# A Nanobody Against a DUF3299 Domain: Reading Substitutions at the Interface

The target is a DUF3299 domain-containing protein from Planctomycetota, possibly one domain of a longer sequence, and the binder is a nanobody.

Target sequence: MVESPVEAPVAEAPAETPPSRLSDQTFDDIKFDIEPDAPFDRSMLTDKVRELDGERIRIRGYILPTAQQRGIKRFVLVRDNQECCFGPGAALYDCILVTMQEGETAEFSVRPVAVEGEFAIDEFVGPDGTTLAIYRLTGEAVE

Starting binder sequence: EVQLVESGGGVVQPGGSLRLSCVASRIGYPFPLVAWYRQTPGNQRDWLATIIVNHGTTYADSVKGRFTVSRDNAKNTVYLQMNSLRPEDTALYYCRDMIGLYWGQGTLVTVSS

Predicted complex (target, then binder):
């Protein structure tokens, strides 16, 4: 070795606490057994889904069209761009209600996107009292 | 920015009919979850009906059988057909995108002899 490779890098600030690991998931990973018209009950969830509650994930899907094309703060991510996703029954696990974190927005795309953020089991109840969705994601990034 | 716009309000006599429209500017992209509400002065907005694309419709008890919500995907328009109107149906009527949580400006319906 000539002289030691100088590793006199600028002294770095101490690393912040590392963020939670981001795990890759699919809509197959968040399915559970439910009859087509059955109301949701948390006991129906698999252990895998329960373990994802509060965890950071990355999941691909389609943005369900809304009135807004840009600056989207809140949207539904769906497994298939041609399926109805709001409950009751099996439609409950094929969609995620995404709310972008403060300062972040999404843009509509006809192509699949990947959404990264904190996953949660949290019911979205419609005006008639019916549970329409059960999965939420706090979006940190899209694609 | 695309918003929902209500229209079709007006003055009608008791027992009459009126069709309200809720239009989004983006043609060919149905809004999957739209609800109709109405409001009288000093009161909260009351839910009337919801339409979920490819799933179905639900109605508040106060309007079941008299009001029908429907969609024309080619015009990207949601309708509220109001029949057998009564003076107590007088209100400002709103449609709402229940996913994005956007309201329109409302359209006024007056039922008066």
């Amino acid at each position: 070795m000539v002289e030691s490779p100088v590793e006199a890098p600028v002294a770095e600030a101490p690393a912040e606490t590392p963020p939670s690991r981001l795990s890759d998931q699919t809509f197959d990973d968040i399915k559970f057994d439910i009859e087509p018209d059955a109301p949701f009950d948390r006991s129906m969830l698999t252990d895998k889904v329960r373990e994802l509650d509060g965890e950071r994930i990355r999941i691909r899907g389609y943005i369900l069209p809304t009135a807004q094309q840009r600056g989207i703060k809140r949207f539904v991510l769906v497994r298939d761009n041609q399926e109805c996703c709001f409950g009751p029954g099996a439609a409950l696990y094929d969609c995620i209600l995404v709310t972008m974190q403060e300062g972040e927005t999404a843009e509509f795309s006809v192509r699949p996107v990947a959404v990264e953020g904190e996953f949660a089991i949290d019911e979205f109840v419609g005006p008639d009292g019916t549970t329409l969705a059960i999965y939420r994601l706090t979006g940190e990034a899209v694609e | 920015e695309v918003q929902l716009v209500e229209s079709g309000g007006g003055v009608v006599q008791p027992g009459g009919s009126l069709r309200l429209s809720c239009v989004a500017s983006r043609i060919g992209y149905p809004f999957p979850l739209v609800a109709w509400y109405r409001q009288t002065p000093g009161n909260q907005r009351d839910w009337l009906a919801t339409i979920i694309v490819n799933h179905g419709t639900t109605y508040a008890d106060s309007v079941k059988g008299r009001f029908t919500v429907s969609r024309d995907n080619a015009k990207n328009t949601v309708y509220l057909q109001m029949n057998s109107l009564r003076p107590e149906d007088t209100a400002l009527y709103y449609c709402r995108d229940m996913i994005g949580l956007y309201w329109g400006q409302g359209t006024l319906v007056t039922v008066s002899s």

The structures and binding effects described here are all computed; however plausible they look, none has been measured.

## N to D at position 54, with D to G at position 97

Q: The starting design is the first working design. One substitution puts a negative charge in CDR2, and the other removes one from CDR3. What happens to predicted binding?

A: The pair is predicted to weaken binding greatly, so the working design stays as it was. Before the change, the binder's N54 makes only slight contact with the target's C84, and D97 has no lasting contact. The new pair cannot be placed with confidence, so its contacts can't be read. The old contacts don't explain so large a loss, and the two effects can't be separated.

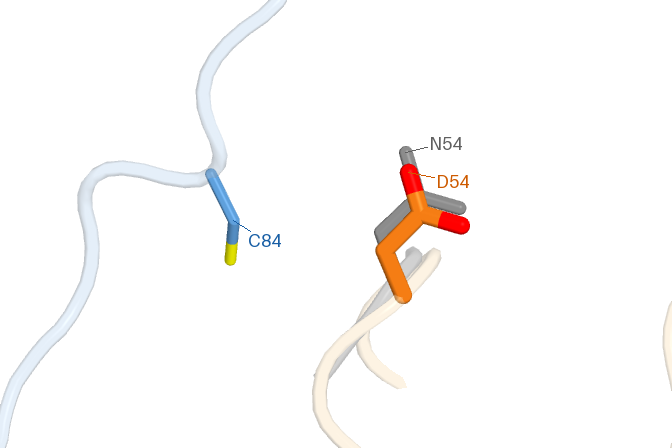
Close-up of N to D at position 54, laid onto the earlier design's pose, with the old side chain gray, the new one orange and the target's C84 blue. Each close-up shows one of several predicted models, with close polar atoms joined by dashes; the text follows the consensus of the predictions, so the two can differ.

## H to M at position 55, with I to Q at position 99

Q: Here a CDR2 histidine becomes methionine and a CDR3 isoleucine becomes glutamine. How does the design compare with the working design?

A: Predicted affinity is much lower, and neither substitution is kept. The binder's H55 rests against the target's C84, and its side chain hydrogen-bonds to the backbone of G87. I99 sits against V76 and F86, while its backbone bonds to R74. The model settles on no reliable pose for the new pair. Polar glutamine probably suits the nonpolar surroundings of position 99 poorly, but methionine's share of the loss is unknown.

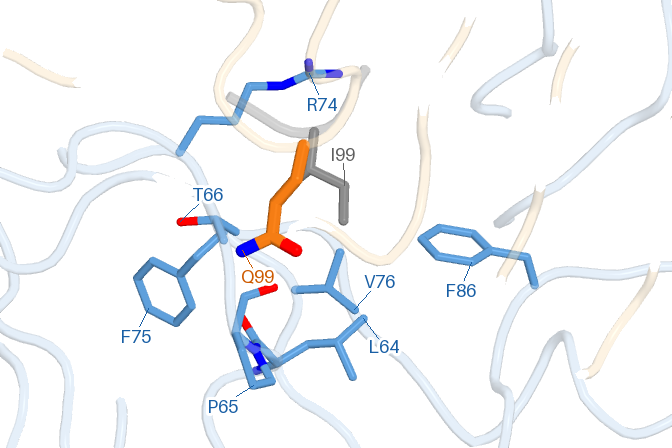
Close-up of I to Q at position 99, laid onto the earlier design's pose, with the target's L64, P65, T66, R74, F75, V76 and F86.

## H to Y at position 55

Q: What if H55 in CDR2 becomes tyrosine, with nothing else altered?

A: Predicted binding is essentially unchanged, and the working design keeps its histidine. The contact with the target's C84 and the side-chain bond to the backbone of G87 both go, while Y55 gains a contact with P88. A plausible reading is that tyrosine's larger aromatic surface makes up for what histidine gave.

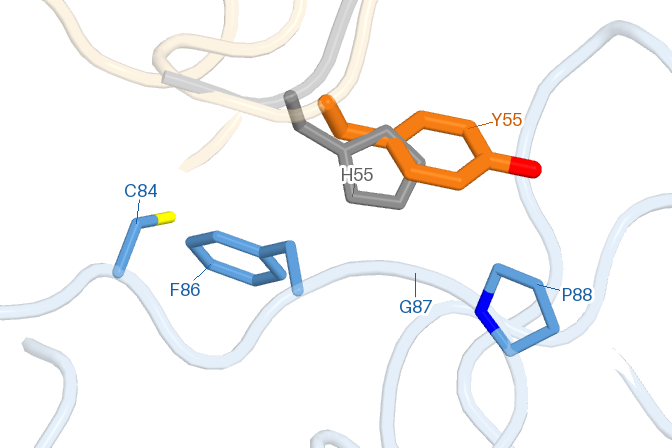
Close-up of H to Y at position 55, with the target's C84, F86, G87 and P88.

## I to V at position 99

Q: Valine is a slightly smaller relative of isoleucine. What does it do at position 99 in CDR3?

A: This design is predicted to bind about as well as the working design, which is left as it was. I99 touches the target's V76 and F86 and bonds through its backbone to R74; V99 keeps only light contact with R74 and F86. Valine is still nonpolar, which may be why the thinner contacts cost so little.

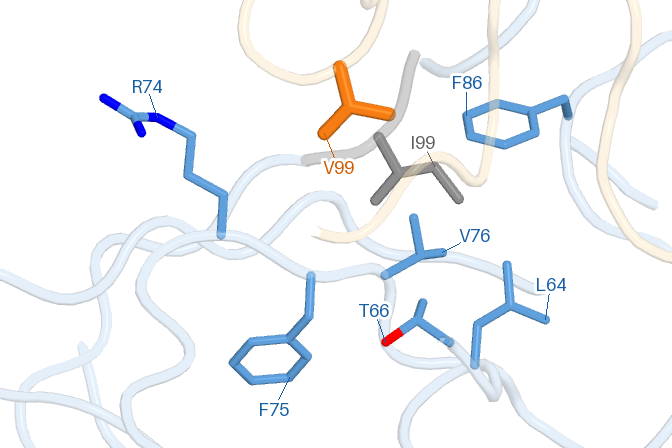
Close-up of I to V at position 99, with the target's L64, T66, R74, F75, V76 and F86.

## I to N at position 99

Q: The same CDR3 position now receives asparagine, a polar side chain. What follows?

A: Binding is predicted to be far weaker, and I99 stays. The starting contacts are again V76, F86 and the backbone bond to R74, but the asparagine version has no trustworthy pose to compare. Set beside valine's neutral result, this suggests that polarity is the difficulty next to the target's V76 and F86.

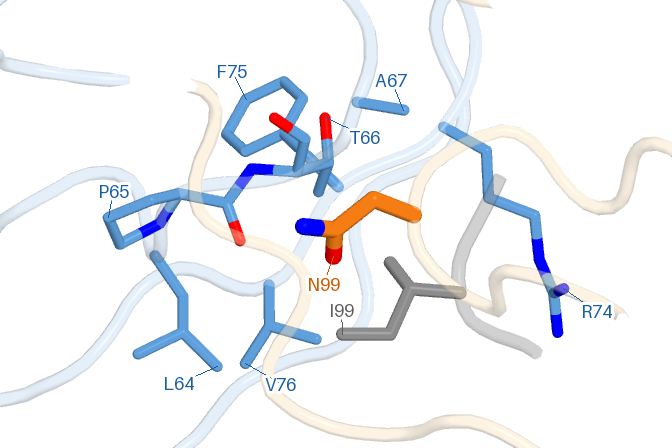
Close-up of I to N at position 99, laid onto the earlier design's pose, with the target's L64, P65, T66, A67, R74, F75 and V76.

## F to L at position 31, with P to F at position 32

Q: Two neighbors in CDR1 change together, moving the aromatic ring one position along. Is the pair an improvement?

A: It is predicted to bind worse, so both original residues remain. Position 31 has no lasting target contact before or after, and position 32 touches the target's L64 in both versions. The contacts therefore don't account for the loss, and neither substitution can be singled out.

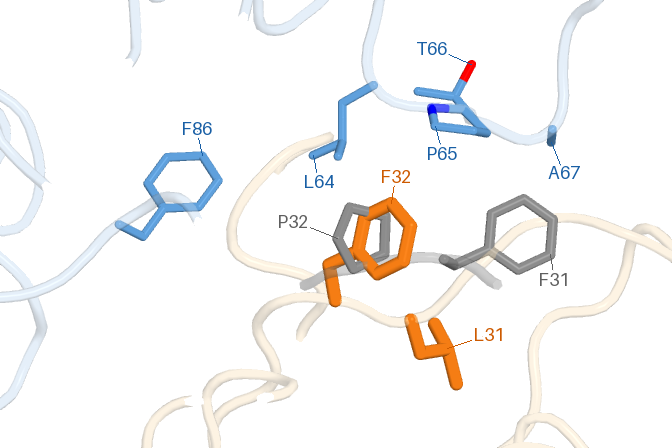
Close-up of P to F at position 32 and F to L at position 31, with the target's L64, P65, T66, A67 and F86.

## H to F at position 55

Q: Phenylalanine is tyrosine without the hydroxyl group. How does it fare at position 55 in CDR2?

A: Predicted binding is sharply reduced, and H55 is retained. Histidine's contact with the target's C84 and its bond to the backbone of G87 have no readable replacement, since the pose is uncertain. Because tyrosine is neutral here, the missing polar group may matter more than the aromatic ring.

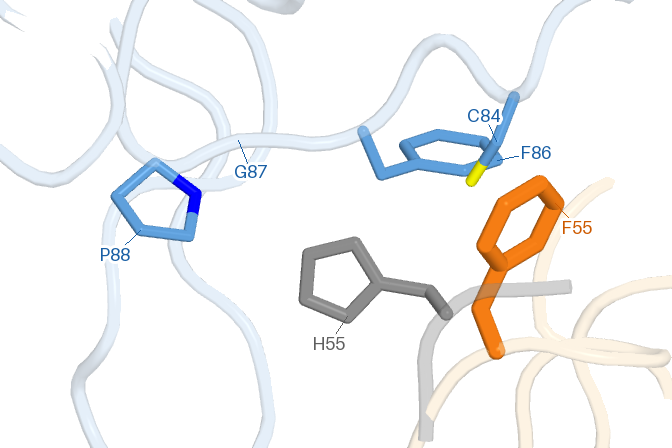
Close-up of H to F at position 55, laid onto the earlier design's pose, with the target's C84, F86, G87 and P88.

## H to L at position 55, with Y to L at position 102

Q: Leucine now replaces a CDR2 histidine and a CDR3 tyrosine at once. What is the predicted effect?

A: The double substitution is predicted to weaken binding by a wide margin and is not carried forward. H55 has its contacts with the target's C84 and G87, whereas Y102 only grazes Q68. The new arrangement isn't modelled confidently. Both positions lose a polar group, which may hurt, but this design can't say which loss matters more.

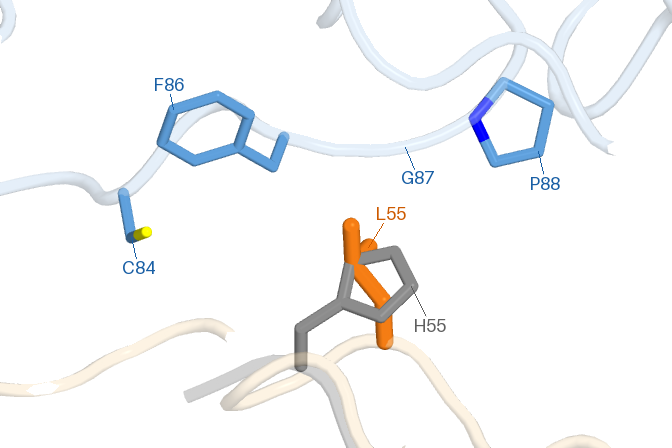
Close-up of H to L at position 55, with the target's C84, F86, G87 and P88.

## T to N at position 50, with H to Y at position 55

Q: Tyrosine returns at position 55, this time with asparagine replacing threonine at position 50, also in CDR2. Does the partner matter?

A: Predicted affinity falls steeply, and the working design is still the starting one. T50 makes only marginal contact with the target's P127, while H55 touches C84 and bonds to G87's backbone. No dependable pose emerges for the pair. As tyrosine alone is neutral, suspicion falls on T50N or on the combination, though the slight contact at T50 doesn't explain the size of the drop.

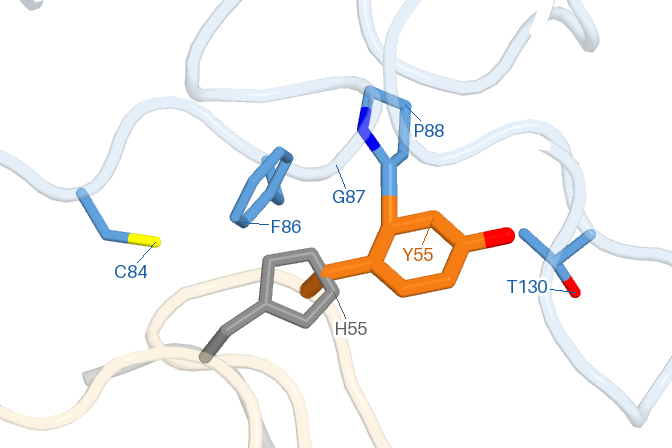
Close-up of H to Y at position 55, with the target's C84, F86, G87, P88 and T130.

## V to Y at position 53

Q: In CDR2, V53 becomes a much larger, aromatic tyrosine. Is the design better or worse?

A: Predicted binding is improved, and Y53 joins the working design. Yet V53 has only a faint contact with the target's C84, Y53 has no lasting one, and the binder's L33 gives up its contact with F86. The listed contacts don't explain the gain.

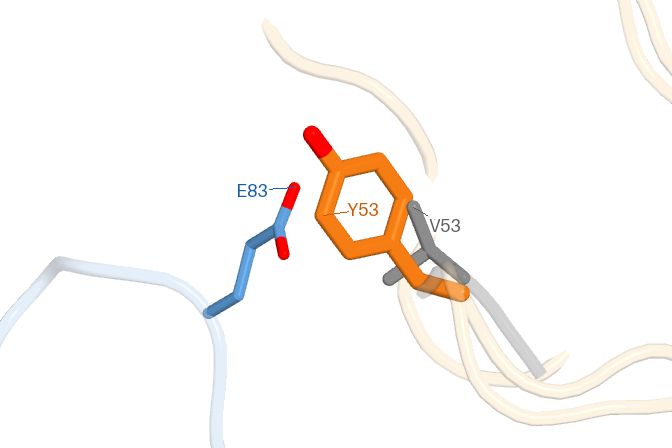
Close-up of V to Y at position 53, with the target's E83.

## H to G at position 55, with M to I at position 98

Q: Working from the design with Y53, H55 in CDR2 loses its side chain and M98 in CDR3 becomes isoleucine. What is the result?

A: The pair is predicted to strengthen binding, and both substitutions are carried forward. In this working design H55 has only weak contacts with the target's C84, C85, F86 and A90, and G55 has none that last. M98 touches P127; I98 instead meets F124 and bonds through its backbone to R74. Nearby, P32 gains F86, I99 gains L97 and F124, and L33 loses F124. The added nonpolar contacts around CDR3 may help, but the two substitutions are not tested apart.

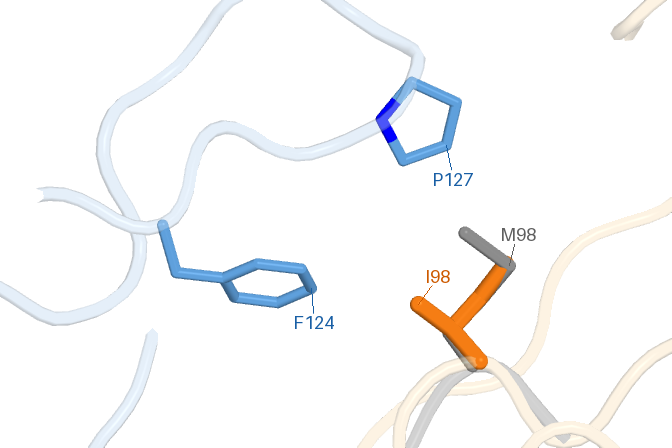
Close-up of M to I at position 98, with the target's F124 and P127.

## T to Y at position 58

Q: T58 sits in CDR2 and is small and polar. What if it becomes tyrosine?

A: Predicted binding is much reduced, so T58 stays. Threonine touches the target's D128 and hydrogen-bonds to it. Tyrosine still touches D128 and adds T130 and L132, but the hydrogen bond is gone. In CDR1, P30 gains P65, while F31 loses T66 and A67 and P32 loses F86. Tyrosine's bulk may be what disturbs this arrangement.

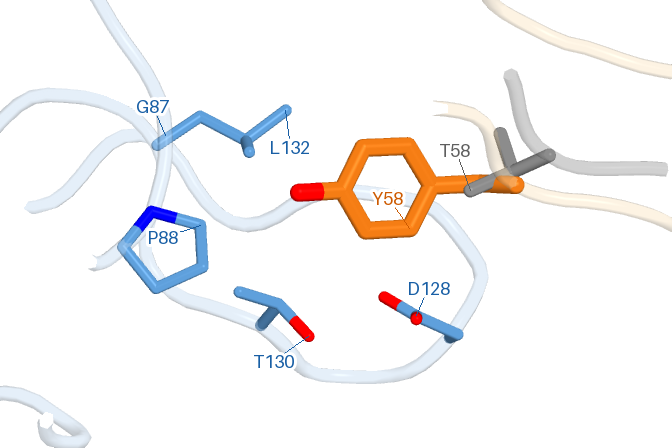
Close-up of T to Y at position 58, with the target's G87, P88, D128, T130 and L132.

## I to P at position 99

Q: Proline is nonpolar, like isoleucine. Can it stand in at position 99 of CDR3?

A: It is predicted to bind far worse, and I99 is kept. By now I99 touches the target's F75, V76, F86, L97 and F124 as well as making its backbone bond to R74. With proline, no pose is convincing. Polarity can't be the reason this time; proline's rigid ring may not suit a position whose backbone takes part in binding.

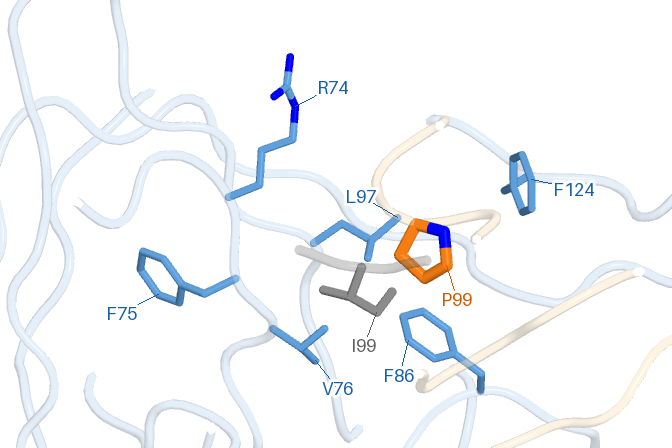
Close-up of I to P at position 99, with the target's R74, F75, V76, F86, L97 and F124.

## Y to Q at position 102

Q: Y102 lies near the end of CDR3. What happens when its aromatic ring is exchanged for glutamine's polar chain?

A: Predicted affinity is far lower, and Y102 remains. Tyrosine touches the target's A67 and Q68, but glutamine has no lasting contact, and the whole binder shifts. L33 gains F86, Y37 gains P127 and Y53 gains L64, while F31 loses T66, P32 loses F86 and T58 loses its bond to D128. Glutamine is polar too, so the missing aromatic ring is the likelier cause.

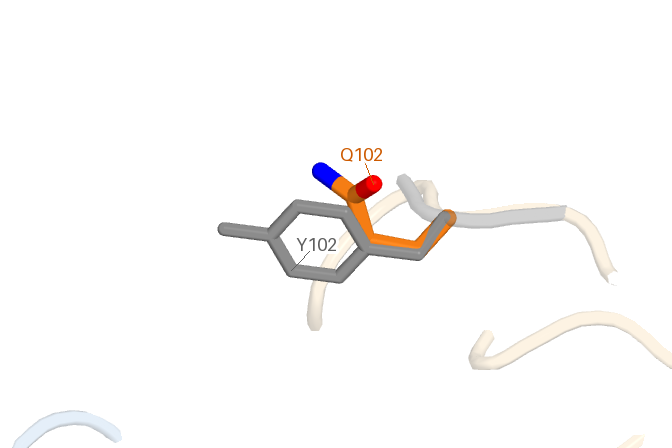
Close-up of Y to Q at position 102, with the old binder laid onto the new pose and no target residue close enough to be drawn.

## L to D at position 101

Q: L101 in CDR3 lies against the target's positively charged R74. What does a negatively charged aspartate do there?

A: Predicted binding is unchanged to any meaningful degree, and leucine is kept. D101 touches R74 only lightly, F31 loses A67, and I99 loses L97 and F124. The binder's R96, positively charged like R74, also comes close to it. Aspartate's opposite charge may offset some of these losses.

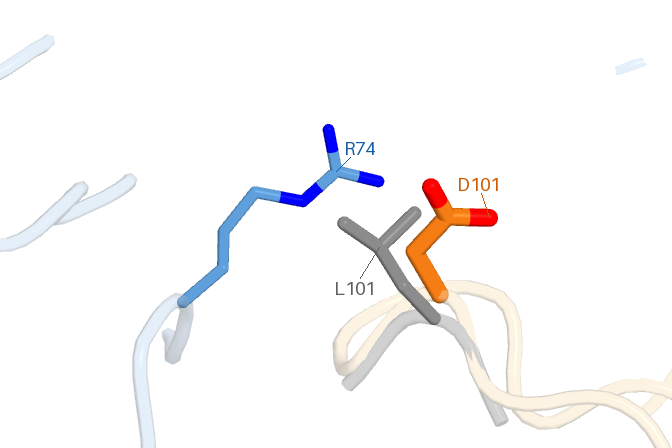
Close-up of L to D at position 101, with the target's R74.

## F to I at position 31

Q: F31 in CDR1 now touches the target's T66 and A67. What if this aromatic residue becomes isoleucine?

A: This design is predicted to bind better, and I31 enters the working design. Isoleucine keeps the contacts with T66 and A67, while the binder's L33 loses L132. Isoleucine is smaller yet still nonpolar, so it evidently can fill the same role, but the contacts don't show why it does so better.

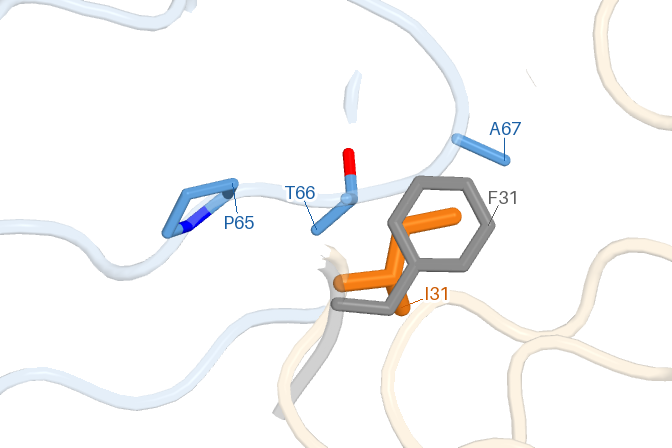
Close-up of F to I at position 31, with the target's P65, T66 and A67.

## The overall best design

The best design is the last one, carrying F31I, V53Y, H55G and M98I. Its predicted binding is far stronger than that of the starting design, and its interface is modelled with confidence.

Final binder sequence: EVQLVESGGGVVQPGGSLRLSCVASRIGYPIPLVAWYRQTPGNQRDWLATIIYNGGTTYADSVKGRFTVSRDNAKNTVYLQMNSLRPEDTALYYCRDIIGLYWGQGTLVTVSS

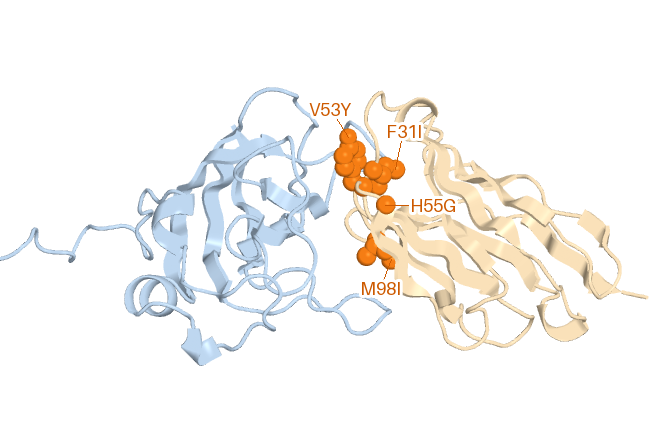
The whole final complex, with the target pale blue, the binder pale orange and the side chains that differ from the start shown as orange spheres.

## What this target wants from a binder

The predictions favor a nonpolar CDR3 tip. I99 reaches the target's F75, V76, F86, L97 and F124, and its backbone bonds to R74. Valine is tolerated there, while asparagine and proline are strongly disfavored; glutamine also fails, though only alongside H55M. I98 adds F124, P127 and a second backbone bond to R74, but its benefit was seen only together with H55G.

Y102, against A67 and Q68, is best left aromatic: glutamine is costly, and leucine fares badly in a pair. Position 101, beside R74, accepts leucine or aspartate about equally.

In CDR2, the small, polar T58 should keep its hydrogen bond to D128, and bulky tyrosine is best avoided. Y53 is favored for reasons the contacts don't reveal. Position 55 depends on its surroundings: tyrosine alone is neutral and phenylalanine harmful in the starting design, while glycine appears in a better design that also gained I98.

In CDR1, a nonpolar residue at position 31 suits T66 and A67, with isoleucine favored over phenylalanine. P32 meets L64, P65 and F86, and Y29 meets P65, F108 and V110. Other contacts worth preserving are W47 with P127 and D128, I52 with F86, and D97, whose side chain bonds to the backbone of A67. Of these, only P32 and D97 were altered, each in a pair that did worse, so their individual importance remains an expectation.